The target is the [ribosomal protein uS5]-alanine N-acetyltransferase of Enterobacterales, possibly just one domain of it. Its binding site combines an exposed β-strand edge with a neighbouring, largely hydrophobic helical surface. The binder is a 79-residue miniprotein.

Target sequence: MFGYRSNVPKVRLTTDRLVVRLVHDRDAWRLADYYAENRHFLKPWEPVRDESHCYPSGWQARLGMINEFHKQGSAFYFGLFDPDEKEIIGVANFSNVVRGSFHACYLGYSIGQKWQGKGLMFEALTAAIRYMQRTQHIHRIMANYMPHNKRQR

Starting binder sequence: SDDDDVTLTITADLDEDDDEQIELLADLAEFIQYFQNMSKKEKKKKKKALKKAIKKAAKKNGSDKFKVTINGEEIEIIN

Here is the predicted structure of the unmutated complex.
């Protein structure tokens, strides 16, 4: 198959309480439900997020782009799932993956309000960061945190 | 103006085969998420605890591999 990349990564990480895997087309409703359920809890940190994140139709184009990023290795968008993969309870997204001399990316992450304080984000990030380091050879991870009210300046 | 708000940037350089470094980064990331979900009053009370958690992670991983900027100023970590 010409143009075929050697095995676009199927990334599914299993932890004690979670499945941490790349999101794909069939997760549109799961992502919409996650953001809709947590919209008020997450809103102070992501003020540019519009209502389309709360509807499955708003995810169709985004997931198409995300799948291309996965195939190219330029971004890795993980969903945090219950063990049966019924729902997304959080996200861990590695973006702007730069190779060459830097081998760096940015990390953005969140977990649903009802799942706070249970060590689930620690559990998921440990697995996902290890995957990025060992398999994707990322040597530098960057994260930016900006309170919502600073954007009005 | 904004006496309780901070812009935080974390940069972590990862060594091969250093799972403790990965776990400390994940632990810090979870703490920051918890911190940012706190009320404005609670954030003021916990700001010192945040700096302490950052310094603990940097000390265990080596300060040259873990850098944090608060409001554009790098926090210097002394081992």

All structures and effects on binding described here are computed rather than measured.

In the starting design, the binder's first strand pairs with the target's strand edge, with backbone hydrogen bonds from binder Leu8, Ile10 and Ala12 to target Tyr145, Ala143 and Ile141. The binder's first helix lies along target Phe122, Leu125, Thr126 and Ile129 and continues toward Tyr109 and Trp45. Every substitution is made in the binder, on the best design so far.

## Round 1: p.Leu8Ile + p.Gln36Met

In the p.Leu8Ile + p.Gln36Met variant, the predicted interaction with the target is strengthened. On the binder strand, Ile8 keeps leucine's backbone hydrogen bond and packing with target Tyr145. On the helix, Gln36 lay against target Trp45, whereas Met36 rests on Tyr145. Binder Thr9 loses a hydrogen bond to target Asn144.

Branched isoleucine suits a strand, and flexible, nonpolar methionine fits well against aromatic rings. Either could account for the gain, and both are carried forward.

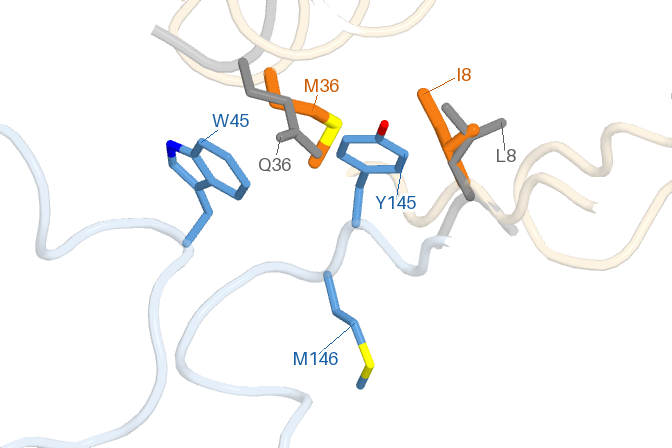
The p.Leu8Ile + p.Gln36Met substitutions, with old side chains in gray, new ones in orange, and target Trp45, Tyr145 and Met146 in blue. Dashes in these pictures mark polar contacts in a single prediction; the discussion ignores those that don't recur across predictions.

## Round 2: p.Glu16Met

The p.Glu16Met substitution is predicted to make the binder bind no differently. This loop residue only grazes target Gln133, whether it is glutamate or methionine, so the new hydrophobic side chain probably has little to bury itself against. Elsewhere, binder Thr7 loses contact with target Met146. Glu16 stays.

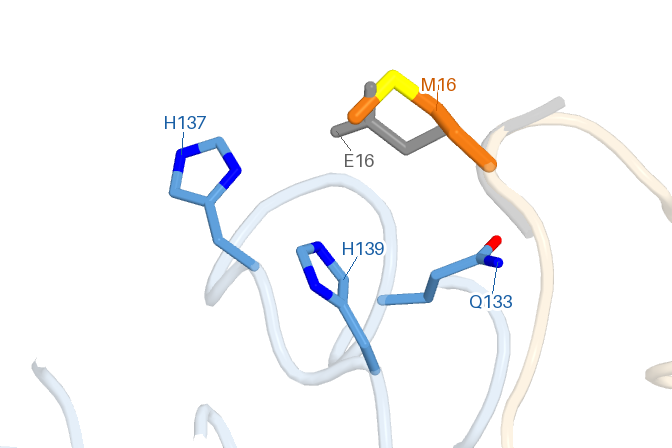
The p.Glu16Met substitution with target Gln133, His137 and His139.

## Round 3: p.Asp27Tyr

After p.Asp27Tyr, the binder is expected to hold the target about as tightly as the best design so far does. Tyrosine could in principle pair its ring with target Phe122, but aspartate already touches that residue from this helix position, and no new partner is reached. Binder Thr7 again parts from target Met146. The substitution is not kept.

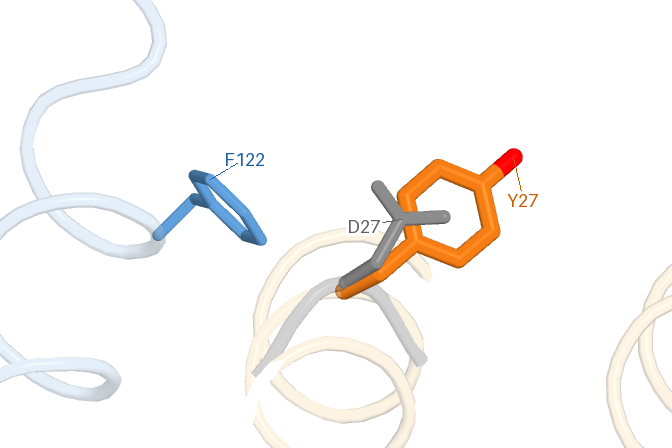
The p.Asp27Tyr substitution beside target Phe122.

## Round 4: p.Asp2Ala

Compared with the best design so far, p.Asp2Ala is computed to be neutral for binding. Asp2, in the binder's N-terminal loop, only brushes target Asn149, and alanine makes no lasting contact. Far along the chain, binder Met36 and Asn37 gain contacts with target Trp45, without evident benefit. Asp2 is retained.

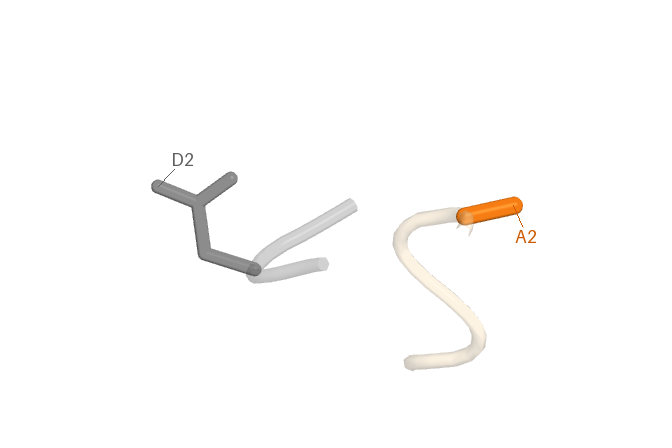
The p.Asp2Ala substitution, with the old binder laid onto the new pose and no target residue near enough to draw.

## Round 5: p.Asp2Phe

In the p.Asp2Phe variant, the modelled interaction is preserved. Even a large aromatic side chain finds no stable partner here, and the same distant contacts with target Trp45 appear. Since acidic, small and aromatic residues fare alike, position 2 appears to lie outside the working interface. The substitution is set aside.

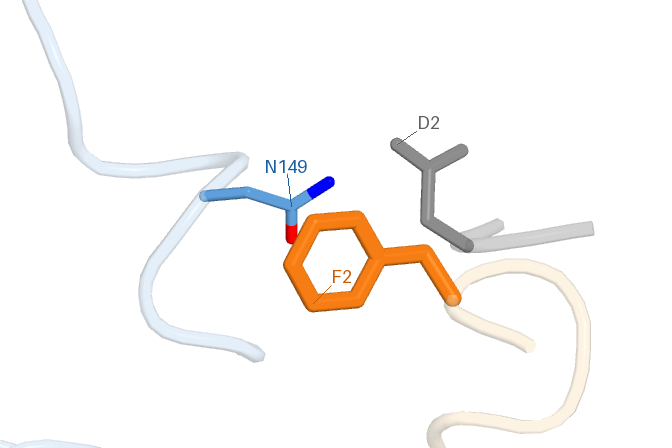
The p.Asp2Phe substitution with target Asn149.

## Round 6: p.Ile10Leu + p.Asp15Asn

Together, p.Ile10Leu + p.Asp15Asn make no appreciable difference to predicted binding. Binder Leu10 keeps the strand's hydrogen bond to target Ala143 but loses isoleucine's packing against Tyr145. In the following loop, Asn15 forms a backbone hydrogen bond to target Gln133, which Asp15 only skimmed. The two effects may cancel, or both may be small. Neither substitution is kept.

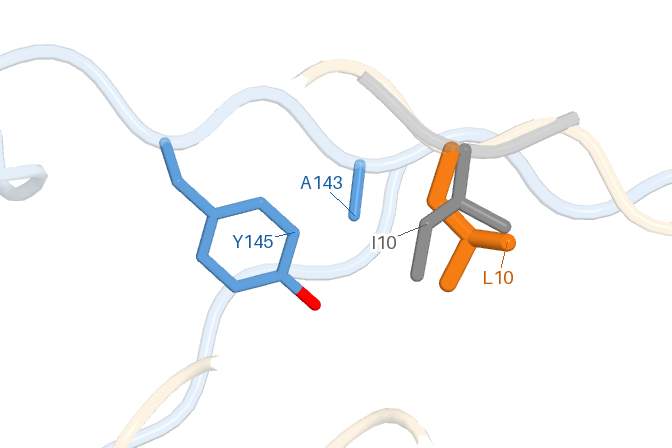
The p.Ile10Leu substitution with target Ala143 and Tyr145.

## Round 7: p.Gln33Glu

After p.Gln33Glu, the binder's predicted grip is about as tight as that of the best design so far. From the helix, Gln33 touches target Tyr109 and Ser110 and hydrogen-bonds to the Tyr109 backbone. Glutamate keeps both packing contacts, adds target Trp45, and bonds instead to the backbone of Ile111. Binder Met36 also reaches Trp45. Trading one hydrogen bond for another seems to bring no net advantage, and Gln33 stays.

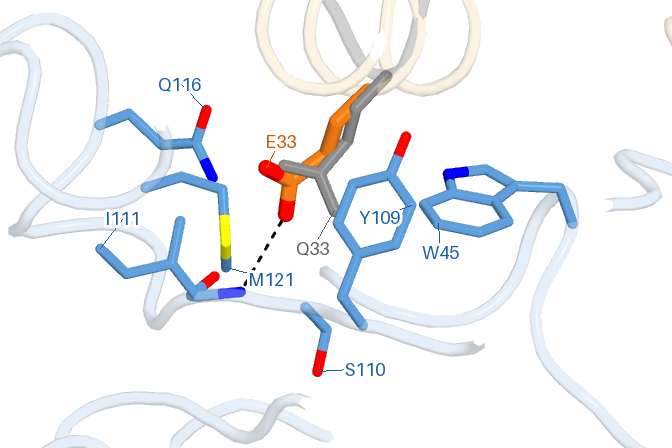
The p.Gln33Glu substitution among target residues including Trp45, Tyr109, Ser110 and Ile111.

## Round 8: p.Thr7Tyr

The computed effect of p.Thr7Tyr on binding is flat. Thr7, just before the binder strand, rests against target Met146, and tyrosine extends that contact to Pro147. This meeting of two loops may be too exposed for the extra surface to matter. Threonine is retained.

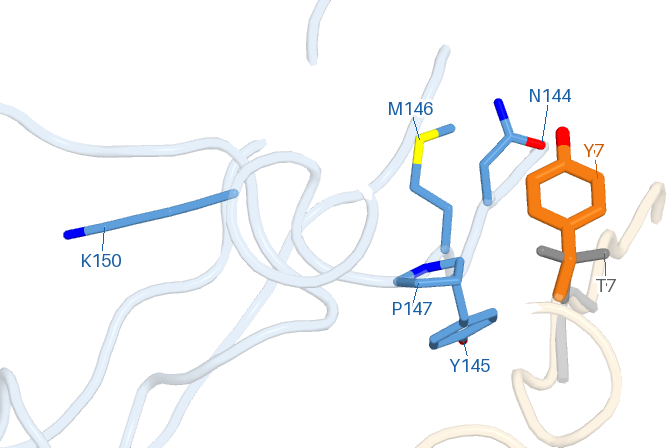
The p.Thr7Tyr substitution near target residues including Met146, Pro147 and Lys150.

## Round 9: p.Asp5Ala

In the p.Asp5Ala variant, the predicted interaction is maintained. Alanine in this binder loop sits against target Pro147 as aspartate does, suggesting that the contact does not need a carboxylate. The substitution is not carried forward.

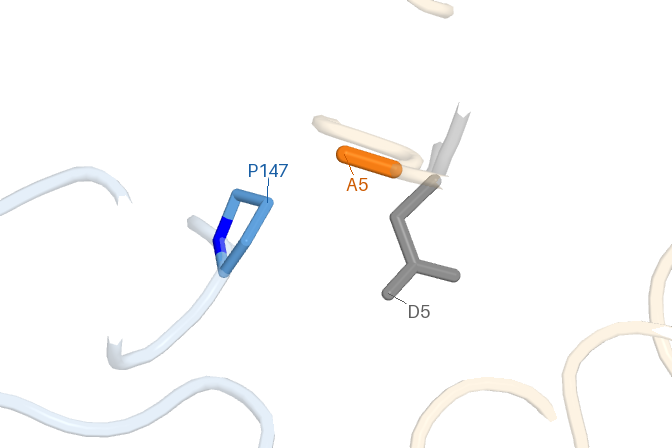
The p.Asp5Ala substitution beside target Pro147.

## Round 10: p.Phe31Met

The p.Phe31Met substitution is predicted to make the binder bind better. Neither residue makes a persistent target contact from this helix position, so direct contacts do not explain the result. Elsewhere on the helix, Asn37 gains packing with target Trp45, while Glu30 loses it with target Met121. Replacing a rigid ring with a flexible chain may let the helix settle differently. Met31 is carried forward with Ile8 and Met36.

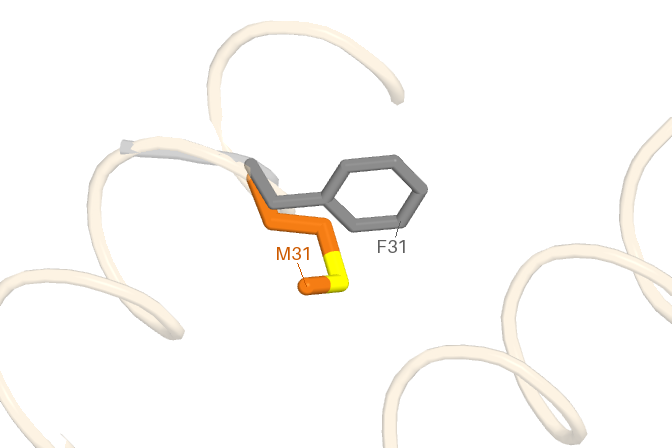
The p.Phe31Met substitution, with no target residue near enough to draw.

## Round 11: p.Asp27Leu + p.Gln33Asp

With p.Asp27Leu + p.Gln33Asp, the binder is expected to hold on about as firmly as the best design so far. Leu27 meets target Phe122, as aspartate and tyrosine do at this position. The shorter Asp33 still touches target Tyr109 but loses glutamine's hydrogen bond to its backbone. That bond seems dispensable, unless leucine compensates for it. Neither substitution is kept.

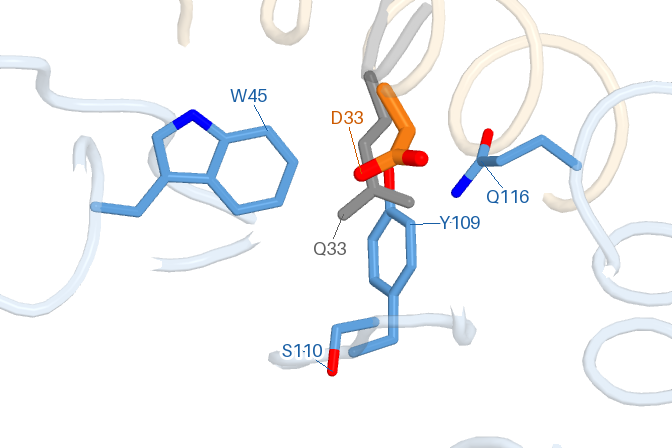
The p.Gln33Asp substitution with target Trp45, Tyr109, Ser110 and Gln116.

## Round 12: p.Thr11Ile + p.Glu23Lys

Against the best design so far, p.Thr11Ile + p.Glu23Lys is computed to leave binding level. Isoleucine, β-branched like threonine, lies across the same target strand residues, Arg140 and Met142. On the binder helix, Lys23 takes over glutamate's contact with target Phe122. No partners change, and the pair is set aside.

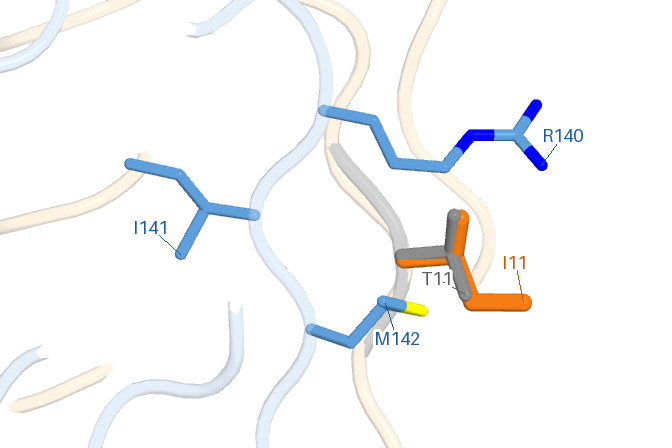
The p.Thr11Ile substitution with target Arg140, Ile141 and Met142.

## Round 13: p.Glu23Lys

With p.Glu23Lys alone, the modelled interaction is preserved. The contact with target Phe122 survives the charge reversal, probably because both side chains offer methylene groups to the ring. Binder Glu30 also regains contact with target Met121. The result suggests that the previous round concealed no large opposing effects. Glu23 stays.

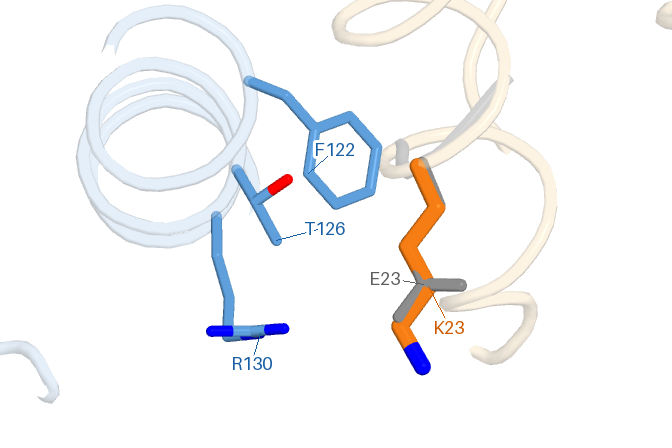
The p.Glu23Lys substitution with target Phe122, Thr126 and Arg130.

## Round 14: p.Asp13Glu

The p.Asp13Glu substitution leaves predicted binding much as it is. Both acids form a salt bridge from the end of the binder strand to target Arg140, and the longer glutamate also lies against that arginine. Binder Glu30 again touches target Met121. The flexible arginine apparently accommodates either length, and Asp13 is retained.

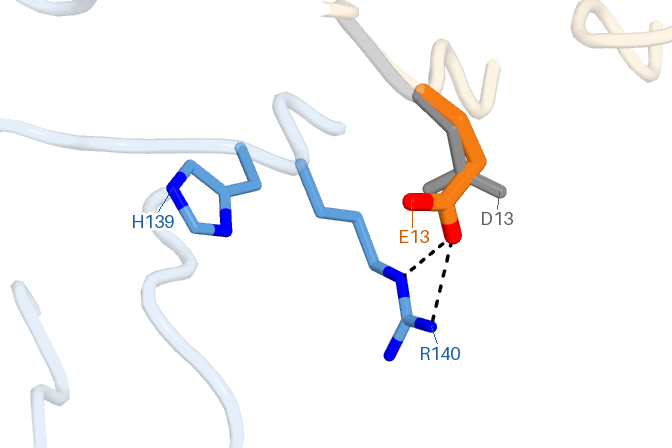
The p.Asp13Glu substitution with target His139 and Arg140.

## Round 15: p.Ala12Arg

After p.Ala12Arg, the binder is predicted to hold the target far more loosely than the best design so far does. Arg12 keeps the backbone hydrogen bond to target Ile141, but contacts fail at the strand's other end. Binder Ile8 loses both its hydrogen bond and its packing with target Tyr145, and binder Asp5 leaves target Pro147. New contacts from binder Glu30 to target Gly119 and Met121 do not compensate.

Strand side chains alternate in direction, so position 12 should share a face with binder Ile8 and Ile10. A long, charged residue probably cannot fit on that hydrophobic face without displacing the strand. Ala12 stays.

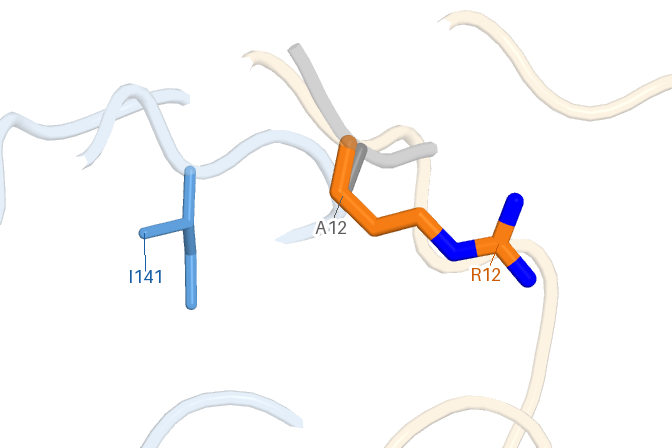
The p.Ala12Arg substitution beside target Ile141.

## Round 16: p.Gln33Leu

The computed outcome of p.Gln33Leu is neutral for binding. Leucine gives up the hydrogen bond to the target Tyr109 backbone, while its packing spreads from Tyr109 to include Trp45, Ser110 and Met121. Binder Glu30 gains contacts with target Gly119 and Met121, including a hydrogen bond to the latter's backbone. These gains may merely offset the lost bond, so a wider set of contacts need not mean a better design. Gln33 is retained.

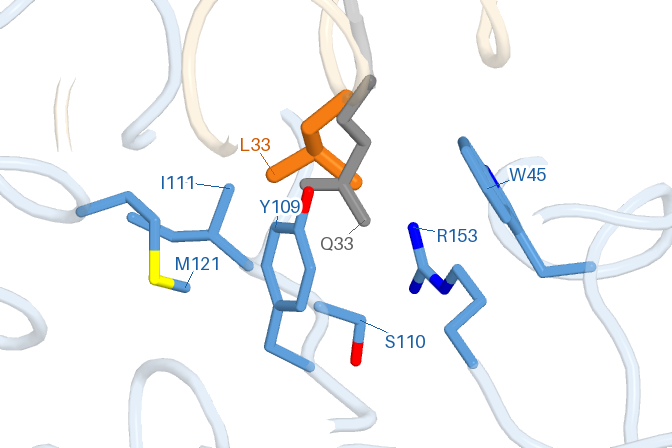
The p.Gln33Leu substitution among target residues including Trp45, Tyr109, Ser110 and Met121.

## Round 17: p.Asp15Arg + p.Ala26Lys

In the p.Asp15Arg + p.Ala26Lys variant, the predicted interaction is weakened. Arg15 keeps the backbone hydrogen bond that Asp15 now makes to target Gln133. Binder Ala26 nestles against target Phe122, Leu125 and Thr126, whereas lysine touches Met121 and Phe122.

Elsewhere, binder Leu25 parts from target Ile129, binder Asp19 loses its salt bridge to target Arg134, and binder Ile8 loses packing with target Tyr145. In return, binder Thr9 hydrogen-bonds to target Asn144, and binder Leu14 reaches target Ile129 and His139. Lysine crowding the space between the helices is a plausible cause, although no variant isolates it. Neither substitution is kept.

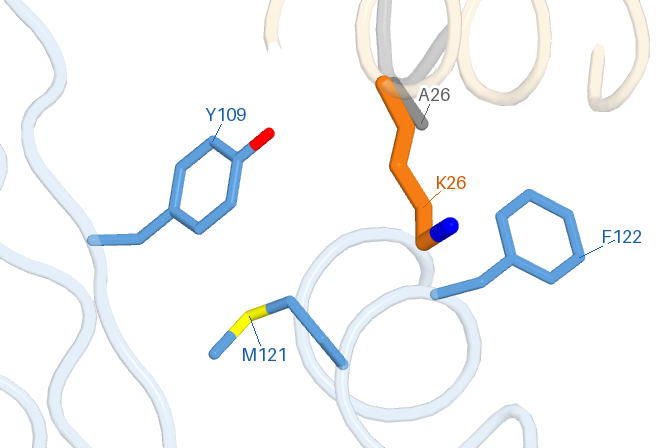
The p.Ala26Lys substitution with target Tyr109, Met121 and Phe122, the old binder laid onto the new pose.

## The resulting design

The best design overall comes from round 10. It carries p.Leu8Ile + p.Phe31Met + p.Gln36Met and is predicted to bind better than the starting design.

Final binder sequence: SDDDDVTITITADLDEDDDEQIELLADLAEMIQYFMNMSKKEKKKKKKALKKAIKKAAKKNGSDKFKVTINGEEIEIIN

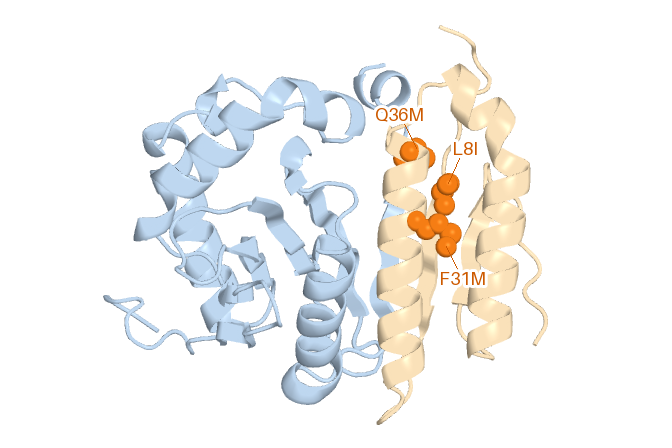
The whole final complex, with the target in pale blue, the binder in pale orange, and side chains that differ from the start as orange spheres.

## What this target wants from a binder

The predictions favor a strand paired with the target's strand edge, beside a closely fitting helix. Binder positions 8, 10, 12 and 14 supply backbone hydrogen bonds to target Tyr145, Ala143, Ile141 and His139. Nonpolar binder residues Ile22, Leu25, Ala26 and Ala29 cover the target's helical surface and Tyr109. Acids at binder positions 13 and 19 meet target arginines, with either aspartate or glutamate serving at 13.

The favored design surrounds target Tyr145 with hydrophobic side chains from binder positions 8, 10, 32 and 36, with Ile8 and Met36 supported only as a pair. Methionine is preferred to phenylalanine at binder position 31, apparently through an indirect effect. Binder positions 2, 5, 7, 11, 16, 23, 27 and 33 tolerate the replacements tried but gain nothing from them.

Above all, the predictions favor keeping the interface alanines small. They argue strongly against arginine at binder position 12 and, less certainly because it is tested only alongside Arg15, against lysine at position 26.